Target, a DUF3427 domain-containing protein from Arthrobacter: MCAETATDAFFVTLEKDEKERAASIMYKDYAMSPEVFHWESQNATSPESVTGQRYINHKSLGSKVLLFTRRRQRDENGMTMPYTCLGQLDYVSHSGSKPVGIVWKLHRAMPADVYVEASAVAQ

Starting binder, a nanobody: QVQLVESGGGLVQSGDSLRLSCTASGRTSSILKMGWYRQAPGKRRELVADIESNGRIIYADSVKGRFTISRDNTKDTVYLQMNSLKPEDTAVYYCNALDSKDIKEYWGKGTQVTVSS

Backbone model:
Amino acid sequence: MCAETATDAFFVTLEKDEKERAASIMYKDYAMSPEVFHWESQNATSPESVTGQRYINHKSLGSKVLLFTRRRQRDENGMTMPYTCLGQLDYVSHSGSKPVGIVWKLHRAMPADVYVEASAVAQ
Amino acid sequence: QVQLVESGGGLVQSGDSLRLSCTASGRTSSILKMGWYRQAPGKRRELVADIESNGRIIYADSVKGRFTISRDNTKDTVYLQMNSLKPEDTAVYYCNALDSKDIKEYWGKGTQVTVSS
């Protein structure tokens, strides 16, 4: 996280591993459409917290939010997979607290293969 | 543009049930989710429940097991079945929708729910 800068960056592994699935984490981060992505904050973040307010009010603060995704943490050989930058996000709405869930609009639609992967994890 | 009209609010006693409905009109084919928020006096507006176009449902922890969100076959109308109501459920309940074409939220005017002890 780029705290106290003009840019926040989110790094999302779309397909959760076995431990994360057992903890019901797999529904946190997913695509709702090619242009709309749901994301959950870290557990300590609330809408009222400094960090939460920075995300919610990022446009009025003049800061950017970037989304990076990867399909899974490790490939078939156990090597760490790289992230793909999906570009800038704009805040749309939020719900909950600790963690807060935020609906983000992408400036550019996700590539089709990324969208298929990101929407499948919500099913 | 999307228009949302709520109905079903009212005054009930603790332990009673109430069913809210919200009907969307206008350009509804691109709605990504519809749901319910509530706001009690002196508190911030909070999510109660929503249902996404793919069928995923989210509930606030405070209402899980008591409230049920559903929608009709057209997906233009959503319902909130509120069972085992408590005084702390007293609030104005707002229908909300997110449209994918303009990526904007739309809100109803709200319906009052009052639960007396």

The site is a stretch of the target's strands and nearby loops. At the start, the binder's CDR1 lies against target Met32, CDR2 against target Tyr30, and CDR3 against target Val36, Ser93 and Lys105. Numbering is sequential along each chain, not by an antibody scheme.

All structures and outcomes here are model predictions, untested by experiment. Each round makes substitutions in the running best, initially the starting binder, and is compared with it. Substitutions carry forward only where stated.

Round 1. Binder Ile103, in CDR3, rests on target Val36 and Lys105. What does p.Ile103Met do?

Result: The model finds the variant more likely to bind, and it becomes the running best. Methionine keeps these contacts and adds target Val92, probably because its unbranched chain reaches farther. Binder Leu32 loses touch with target Ser33.

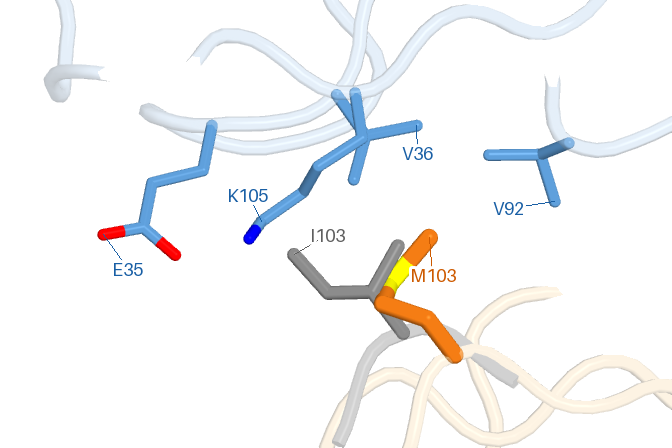
Binder p.Ile103Met near target Val36, Val92 and Lys105, with the old side chain gray, the new one orange and target residues blue. Here and below, any dashes link polar atoms that lie close in one sampled model; only those that persist from model to model count as bonds in the text.

Round 2. Binder Lys33, in CDR1, lies against target Met32. What follows from p.Lys33Arg?

Result: Predicted binding becomes far less likely, and the model cannot place the binder reliably. The charge is unchanged, so arginine's broader tip may be the difficulty.

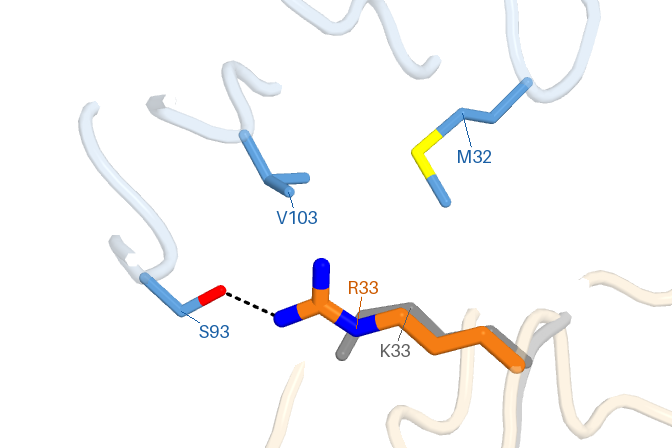
Binder p.Lys33Arg near target Met32, Ser93 and Val103.

Round 3. Binder Arg56, in CDR2, hydrogen-bonds to target Tyr30 and the Tyr27 backbone, and leans on target Tyr30 and Ala122. How does p.Arg56Phe fare?

Result: By the model, it is less likely to bind, and its placement is uncertain. Phenylalanine offers bulk but cannot supply the hydrogen bonds this arrangement seems to use.

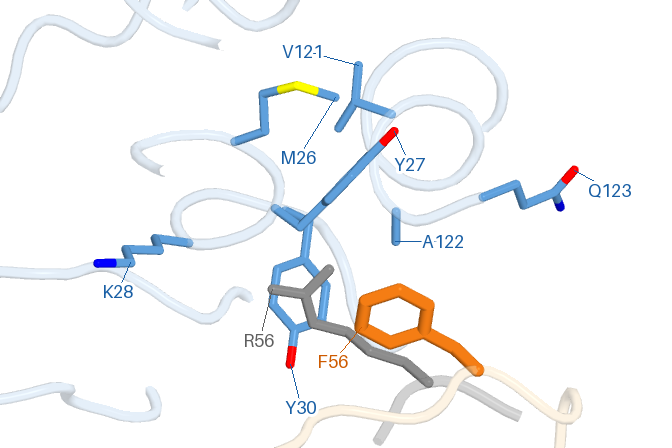
Binder p.Arg56Phe near target Tyr27, Tyr30 and Ala122.

Round 4. Binder Leu98, in CDR3, grazes target Val92 and Val103. What happens with p.Leu98Ile?

Result: The computed likelihood of binding falls. Isoleucine brushes the same valines and target Ser93, so the contacts do not explain the loss.

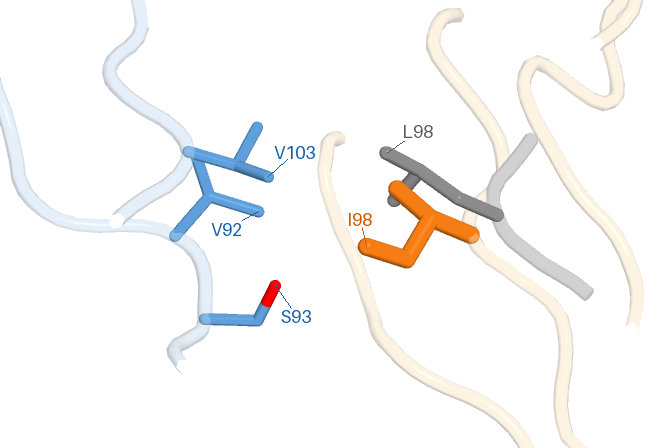
Binder p.Leu98Ile near target Val92, Ser93 and Val103.

Round 5. Binder Lys33 still rests on target Met32. What about p.Lys33Phe?

Result: This variant is modelled as far less likely to bind, with no dependable arrangement. Both replacements are broader than lysine, suggesting that the position needs a slender chain.

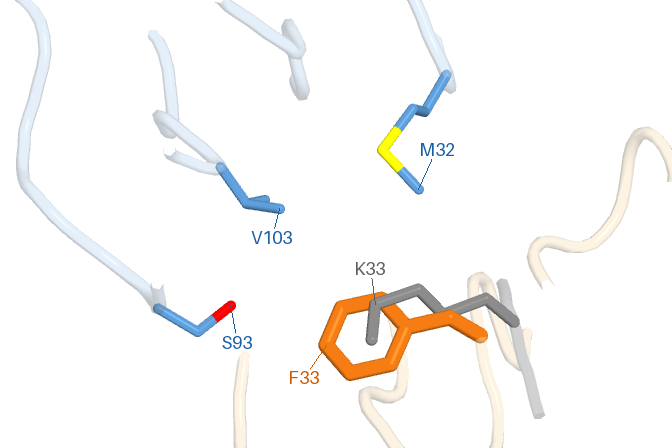
Binder p.Lys33Phe near target Met32, Ser93 and Val103.

Round 6. Binder Lys33 touches target Met32, binder Glu52 in CDR2 touches target Met32 and hydrogen-bonds to Tyr30, and binder Met103 covers target Val36, Val92 and Lys105. What do p.Lys33Arg, p.Glu52Lys and p.Met103Ile do together?

Result: Binding is far less likely in the model, which settles on no clear complex. Arg33 alone is already very costly, so the charge reversal at 52 cannot be judged.

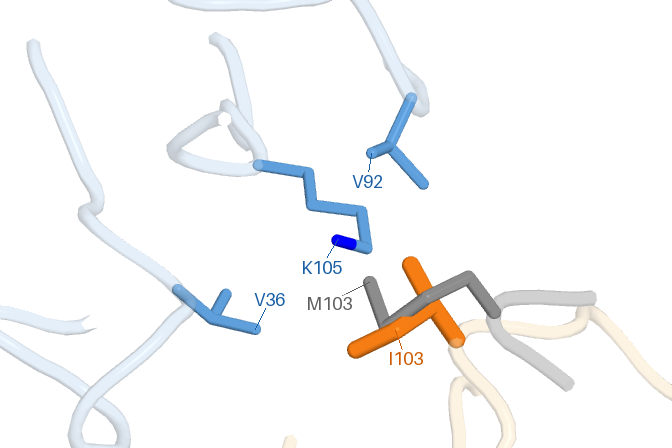
Binder p.Met103Ile near target Val36, Val92 and Lys105.

Round 7. Binder Arg56 spans target Tyr27, Tyr30 and Ala122. How does p.Arg56Ser compare?

Result: The predicted chance of binding drops steeply, and the binder's position is unresolved. Serine can form hydrogen bonds but is probably too short to reach these partners.

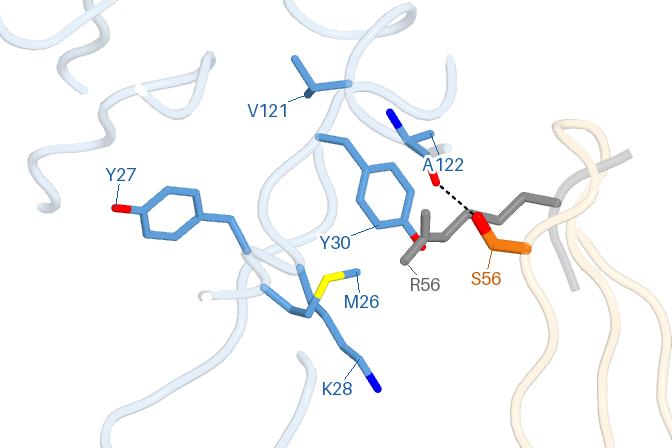
Binder p.Arg56Ser near target Tyr27, Tyr30 and Ala122.

Round 8. Binder Glu52 meets target Tyr30 and Met32, binder Asn54 in CDR2 has no lasting partner, and binder Leu98 skims target Val92 and Val103. What comes of p.Glu52Asp, p.Asn54Asp and p.Leu98Ile?

Result: The model rates binding about as likely as before, and the running best stands. The binder sits differently, with Ile98 on target Met32 and neither aspartate steadily engaged. Similar outcomes can thus hide different interfaces.

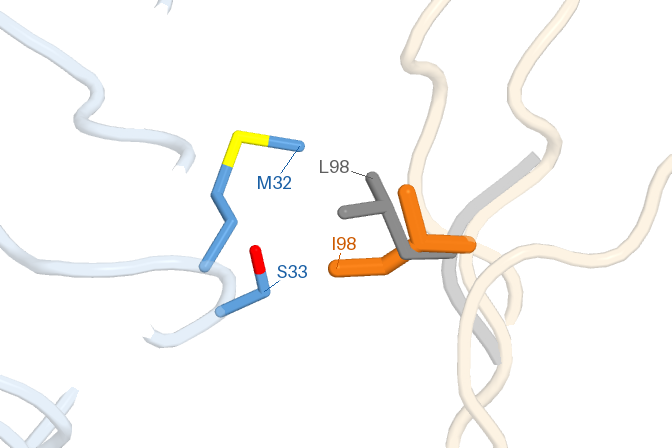
Binder p.Leu98Ile near target Met32 and Ser33, with the old binder overlaid on the new pose.

Round 9. Binder Arg56 retains its hydrogen bonds to target Tyr27 and Tyr30. What does p.Arg56Glu do?

Result: It is far less likely to bind, by the model, and has no trustworthy placement. Glutamate is shorter, oppositely charged and unable to donate hydrogen bonds, any of which could matter.

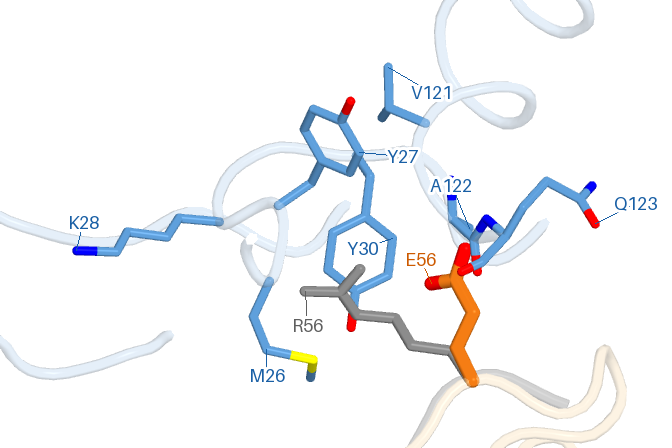
Binder p.Arg56Glu near target Tyr27, Tyr30 and Ala122, with the variant overlaid on the earlier pose.

Round 10. Binder Ile57 in CDR2 has no regular contact, binder Leu98 grazes target Val92 and Val103, and binder Glu105 in CDR3 rests on target Ser93. How do p.Ile57Phe, p.Leu98Ile and p.Glu105Arg fare?

Result: Together they make predicted binding less likely. In a different orientation, binder Arg105 lies on target Tyr30 and Met32 and hydrogen-bonds to the Ala31 backbone. Binder Ile98 meets target Met32 and Ser33, while binder Phe57 finds no steady partner. The new contacts apparently do not repay leaving the old arrangement.

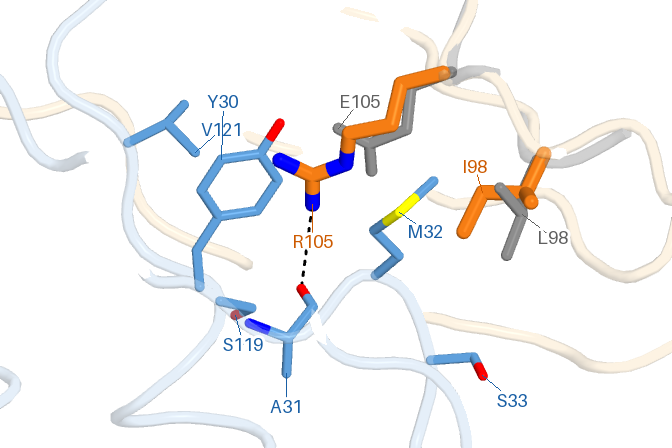
Binder p.Glu105Arg and p.Leu98Ile near target Tyr30, Ala31, Met32 and Ser33, with the old binder overlaid on the new pose.

Round 11. Binder Glu52 hydrogen-bonds to target Tyr30 and lies against that ring and target Met32. What follows from p.Glu52Leu?

Result: The model makes this variant more likely to bind, so it is the new running best. The binder shifts, bringing Leu52 onto target His38. Binder Asp50 gains a hydrogen bond to target Ser95, as does the binder Ser53 backbone to target Tyr30, and binder Lys33 moves from target Met32 to Val103. Binder Arg44 loses its salt bridge to target Glu48, and binder Arg56 leaves target Tyr30. A neutral, greasy side chain is plausibly easier to bury here than a carboxylate.

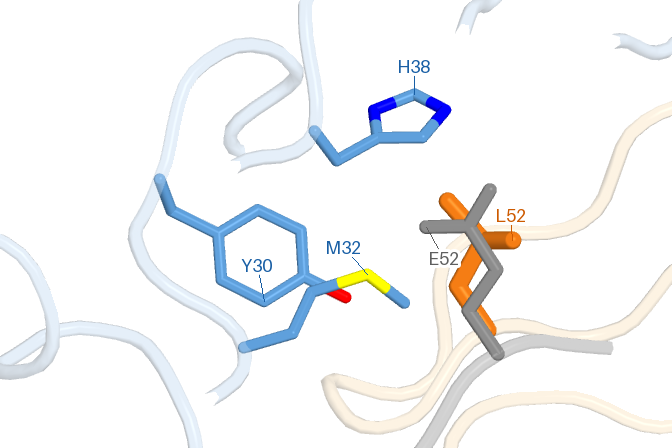
Binder p.Glu52Leu near target Tyr30, Met32 and His38, with the old binder overlaid on the new pose.

Round 12. Binder Leu32, in CDR1, sits against target Met32 and Val36. What happens with p.Leu32Phe?

Result: Modelled binding is far less likely, and no convincing complex emerges. Both side chains are hydrophobic, so the rigid ring may simply fit poorly.

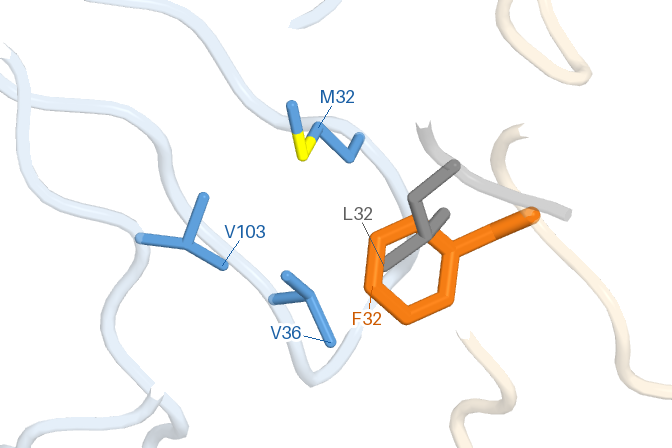
Binder p.Leu32Phe near target Met32, Val36 and Val103.

Round 13. Binder Leu32 touches target Met32 and Val36, and binder Glu105 skims target Ser93. Binder Asn54 now hydrogen-bonds to target Tyr30 and the Tyr27 backbone, and rests on target Tyr30 and Ala122. What do p.Leu32Val, p.Asn54Arg and p.Glu105Gln do?

Result: The trio is predicted to be far less likely to bind, with its placement in doubt. Valine's shorter reach, arginine's bulk or the lost negative charge could each contribute.

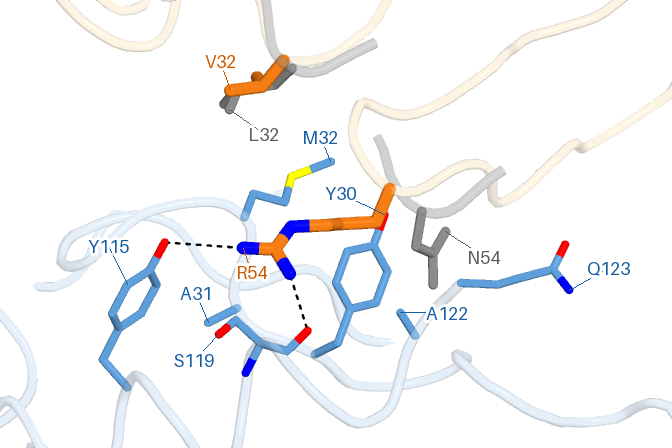
Binder p.Asn54Arg and p.Leu32Val near target Tyr30, Met32 and Ala122.

Round 14. Binder Leu98 now sits squarely on target Val92 and Val103. How does p.Leu98Phe compare?

Result: The model considers binding less likely. The ring also reaches target Met32, but the binder shifts and its Ser53 backbone loses the hydrogen bond to target Tyr30. Leucine's shape seems to matter more than extra hydrophobic surface.

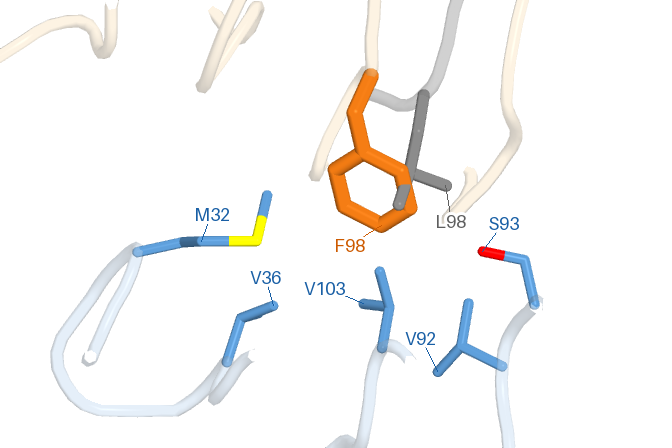
Binder p.Leu98Phe near target Met32, Val92 and Val103.

Round 15. Binder Ser30 in CDR1 and Ile57 lack steady partners. Binder Arg56 now touches target Lys28, hydrogen-bonds to the target Met26 backbone and forms a salt bridge with target Glu40. What comes of p.Ser30Gly, p.Arg56Trp and p.Ile57Thr?

Result: Binding is computed to be more likely, and all three enter the running best. Binder Trp56 spreads across target Lys28, Tyr30, Val121 and Ala122, binder Thr57 brushes target Lys28, and binder Gly30 stays unengaged. Binder Leu52 gains target Tyr30 and binder Ile58 gains target Lys28, while binder Asn54 loses its bond to the target Tyr27 backbone. The broad indole may suit this patch, though its share of the gain is not isolated. The earlier phenylalanine offers a smaller ring and is tested before the binder shifts.

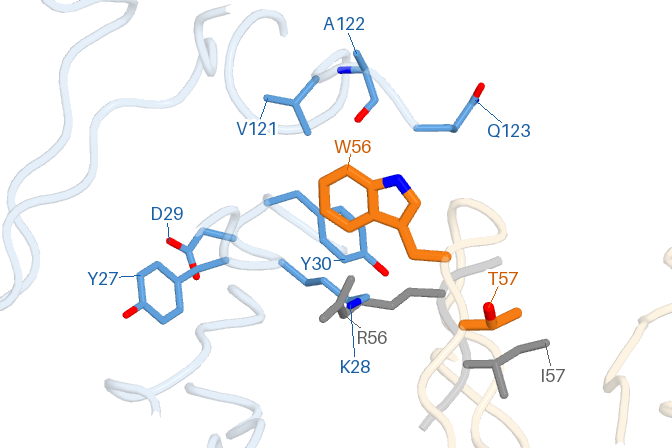
Binder p.Arg56Trp and p.Ile57Thr near target Lys28, Tyr30, Val121 and Ala122.

Round 16. Binder Glu105 lies against target Ser93. What does p.Glu105Asp do?

Result: By the model, the variant is far less likely to bind and cannot be firmly placed. With the charge preserved, lost reach is a possible cause, although this modest contact hardly explains so large a drop.

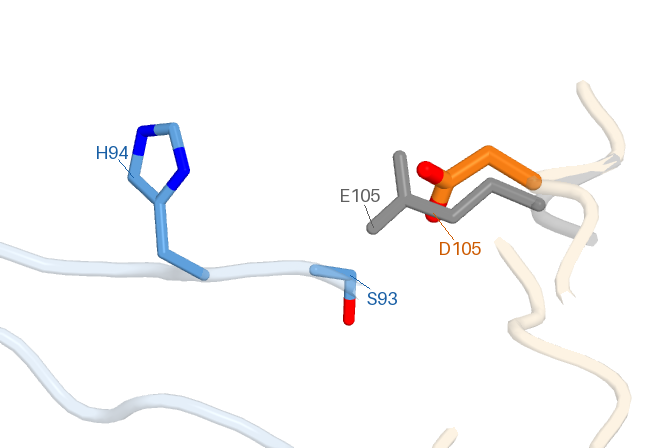
Binder p.Glu105Asp near target Ser93 and His94, with the variant overlaid on the earlier pose.

Round 17. Binder Ser29 in CDR1 has no lasting contact, binder Lys33 rests on target Val103, and binder Met103 covers target Val36, Val92 and Lys105. How do p.Ser29Gly, p.Lys33Arg and p.Met103Leu fare?

Result: The computed chance of binding falls sharply, leaving no reliable pose. Arg33 is a suspect given round 2, but the three effects cannot be separated.

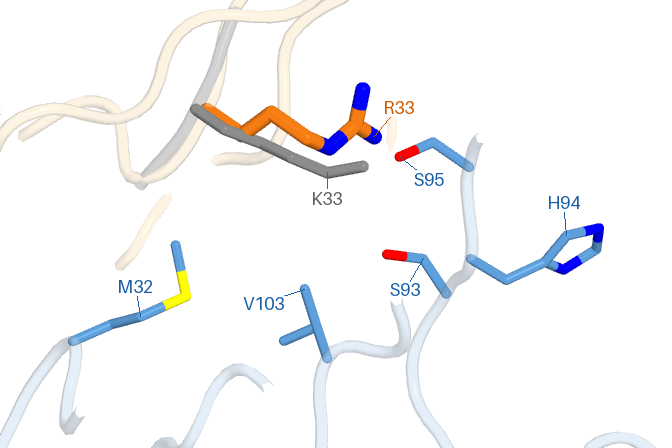
Binder p.Lys33Arg near target Met32, Ser93 and Val103, with the variant overlaid on the earlier pose.

Round 18. Binder Trp56 covers target Lys28, Tyr30, Val121 and Ala122, binder Thr57 grazes target Lys28, and binder Met103 meets target Val36, Val92 and Lys105. What follows from p.Trp56Arg, p.Thr57Ile and p.Met103Ile?

Result: These returns to starting residues leave the binder far less likely to bind in the model. Binder Arg56 touches target Met26 and regains the Glu40 salt bridge, but sits near the like charge of target Lys28. Binder Ile57 is unengaged, and binder Ile103 adds target Glu35 to methionine's contacts. Binder Asn54 recovers its bond to the target Tyr27 backbone, while binder Ile58 leaves target Lys28 and binder Leu98 leaves target Val92. Repulsion and lost packing may outweigh the polar gains.

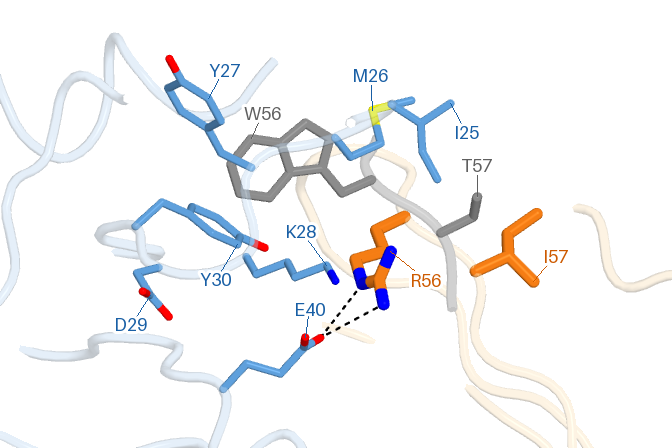
Binder p.Trp56Arg and p.Thr57Ile near target Met26, Lys28, Tyr30 and Glu40.

Round 19. Binder Lys33 lies against target Val103. What does p.Lys33Arg do alone in this setting?

Result: The model finds it far less likely to bind, with no settled placement. Arginine is costly whether lysine starts beside target Met32 or Val103, again suggesting a need for a narrow side chain.

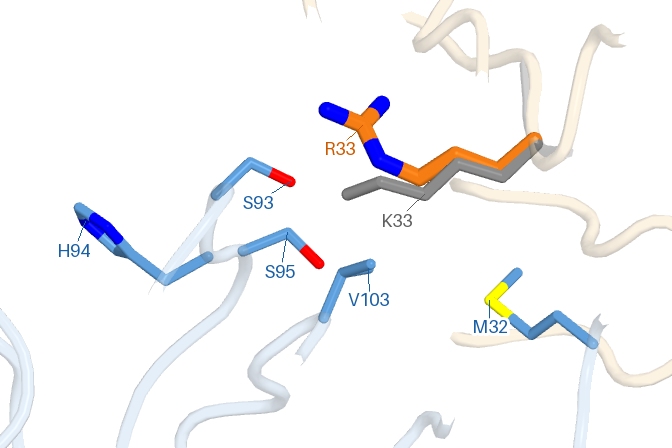
Binder p.Lys33Arg near target Met32, Ser93 and Val103, with the variant overlaid on the earlier pose.

The best design overall is that of round 15, carrying p.Ser30Gly, p.Glu52Leu, p.Arg56Trp, p.Ile57Thr and p.Ile103Met. It is predicted to be far more likely to bind than the start, and its interface is modelled with confidence.

Final binder: QVQLVESGGGLVQSGDSLRLSCTASGRTSGILKMGWYRQAPGKRRELVADILSNGWTIYADSVKGRFTISRDNTKDTVYLQMNSLKPEDTAVYYCNALDSKDMKEYWGKGTQVTVSS

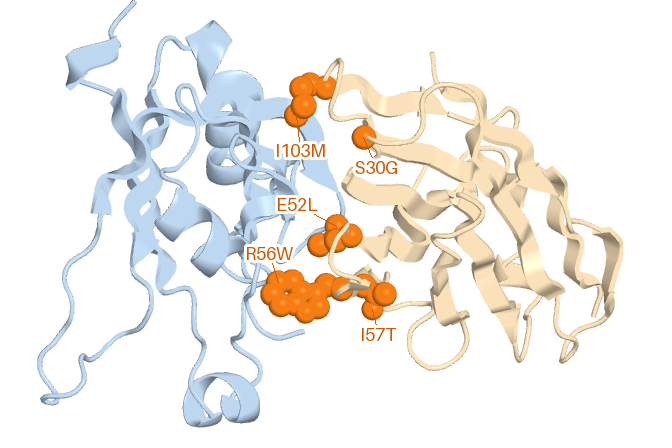
The whole final complex, with the target pale blue, the binder pale orange and side chains that differ from the start as orange spheres.

Against this target, the predictions favor well-fitted hydrophobic side chains on the strands. Binder Met103 reaches target Val36, Val92 and Lys105, binder Leu98 covers target Val92 and Val103, and binder Leu32 meets target Met32 and Val36. Around target Tyr30, they favor leucine at binder position 52, which also touches target His38. They also favor tryptophan at 56, tested only alongside Gly30 and Thr57, spanning that tyrosine and target Lys28, Val121 and Ala122.

Other contacts frame this core. Binder Asp50 hydrogen-bonds to target Ser95 beside framework Leu47, binder Ser53 and Asn54 engage target Tyr30, and binder Ile58 rests on target Lys28. The predictions favor keeping a slender lysine at binder position 33 and the full length of glutamate at 105. They disfavor phenylalanine at 32, 33 or 98, isoleucine at 98, a small or acidic residue at 56, and even the seemingly conservative p.Lys33Arg and p.Glu105Asp.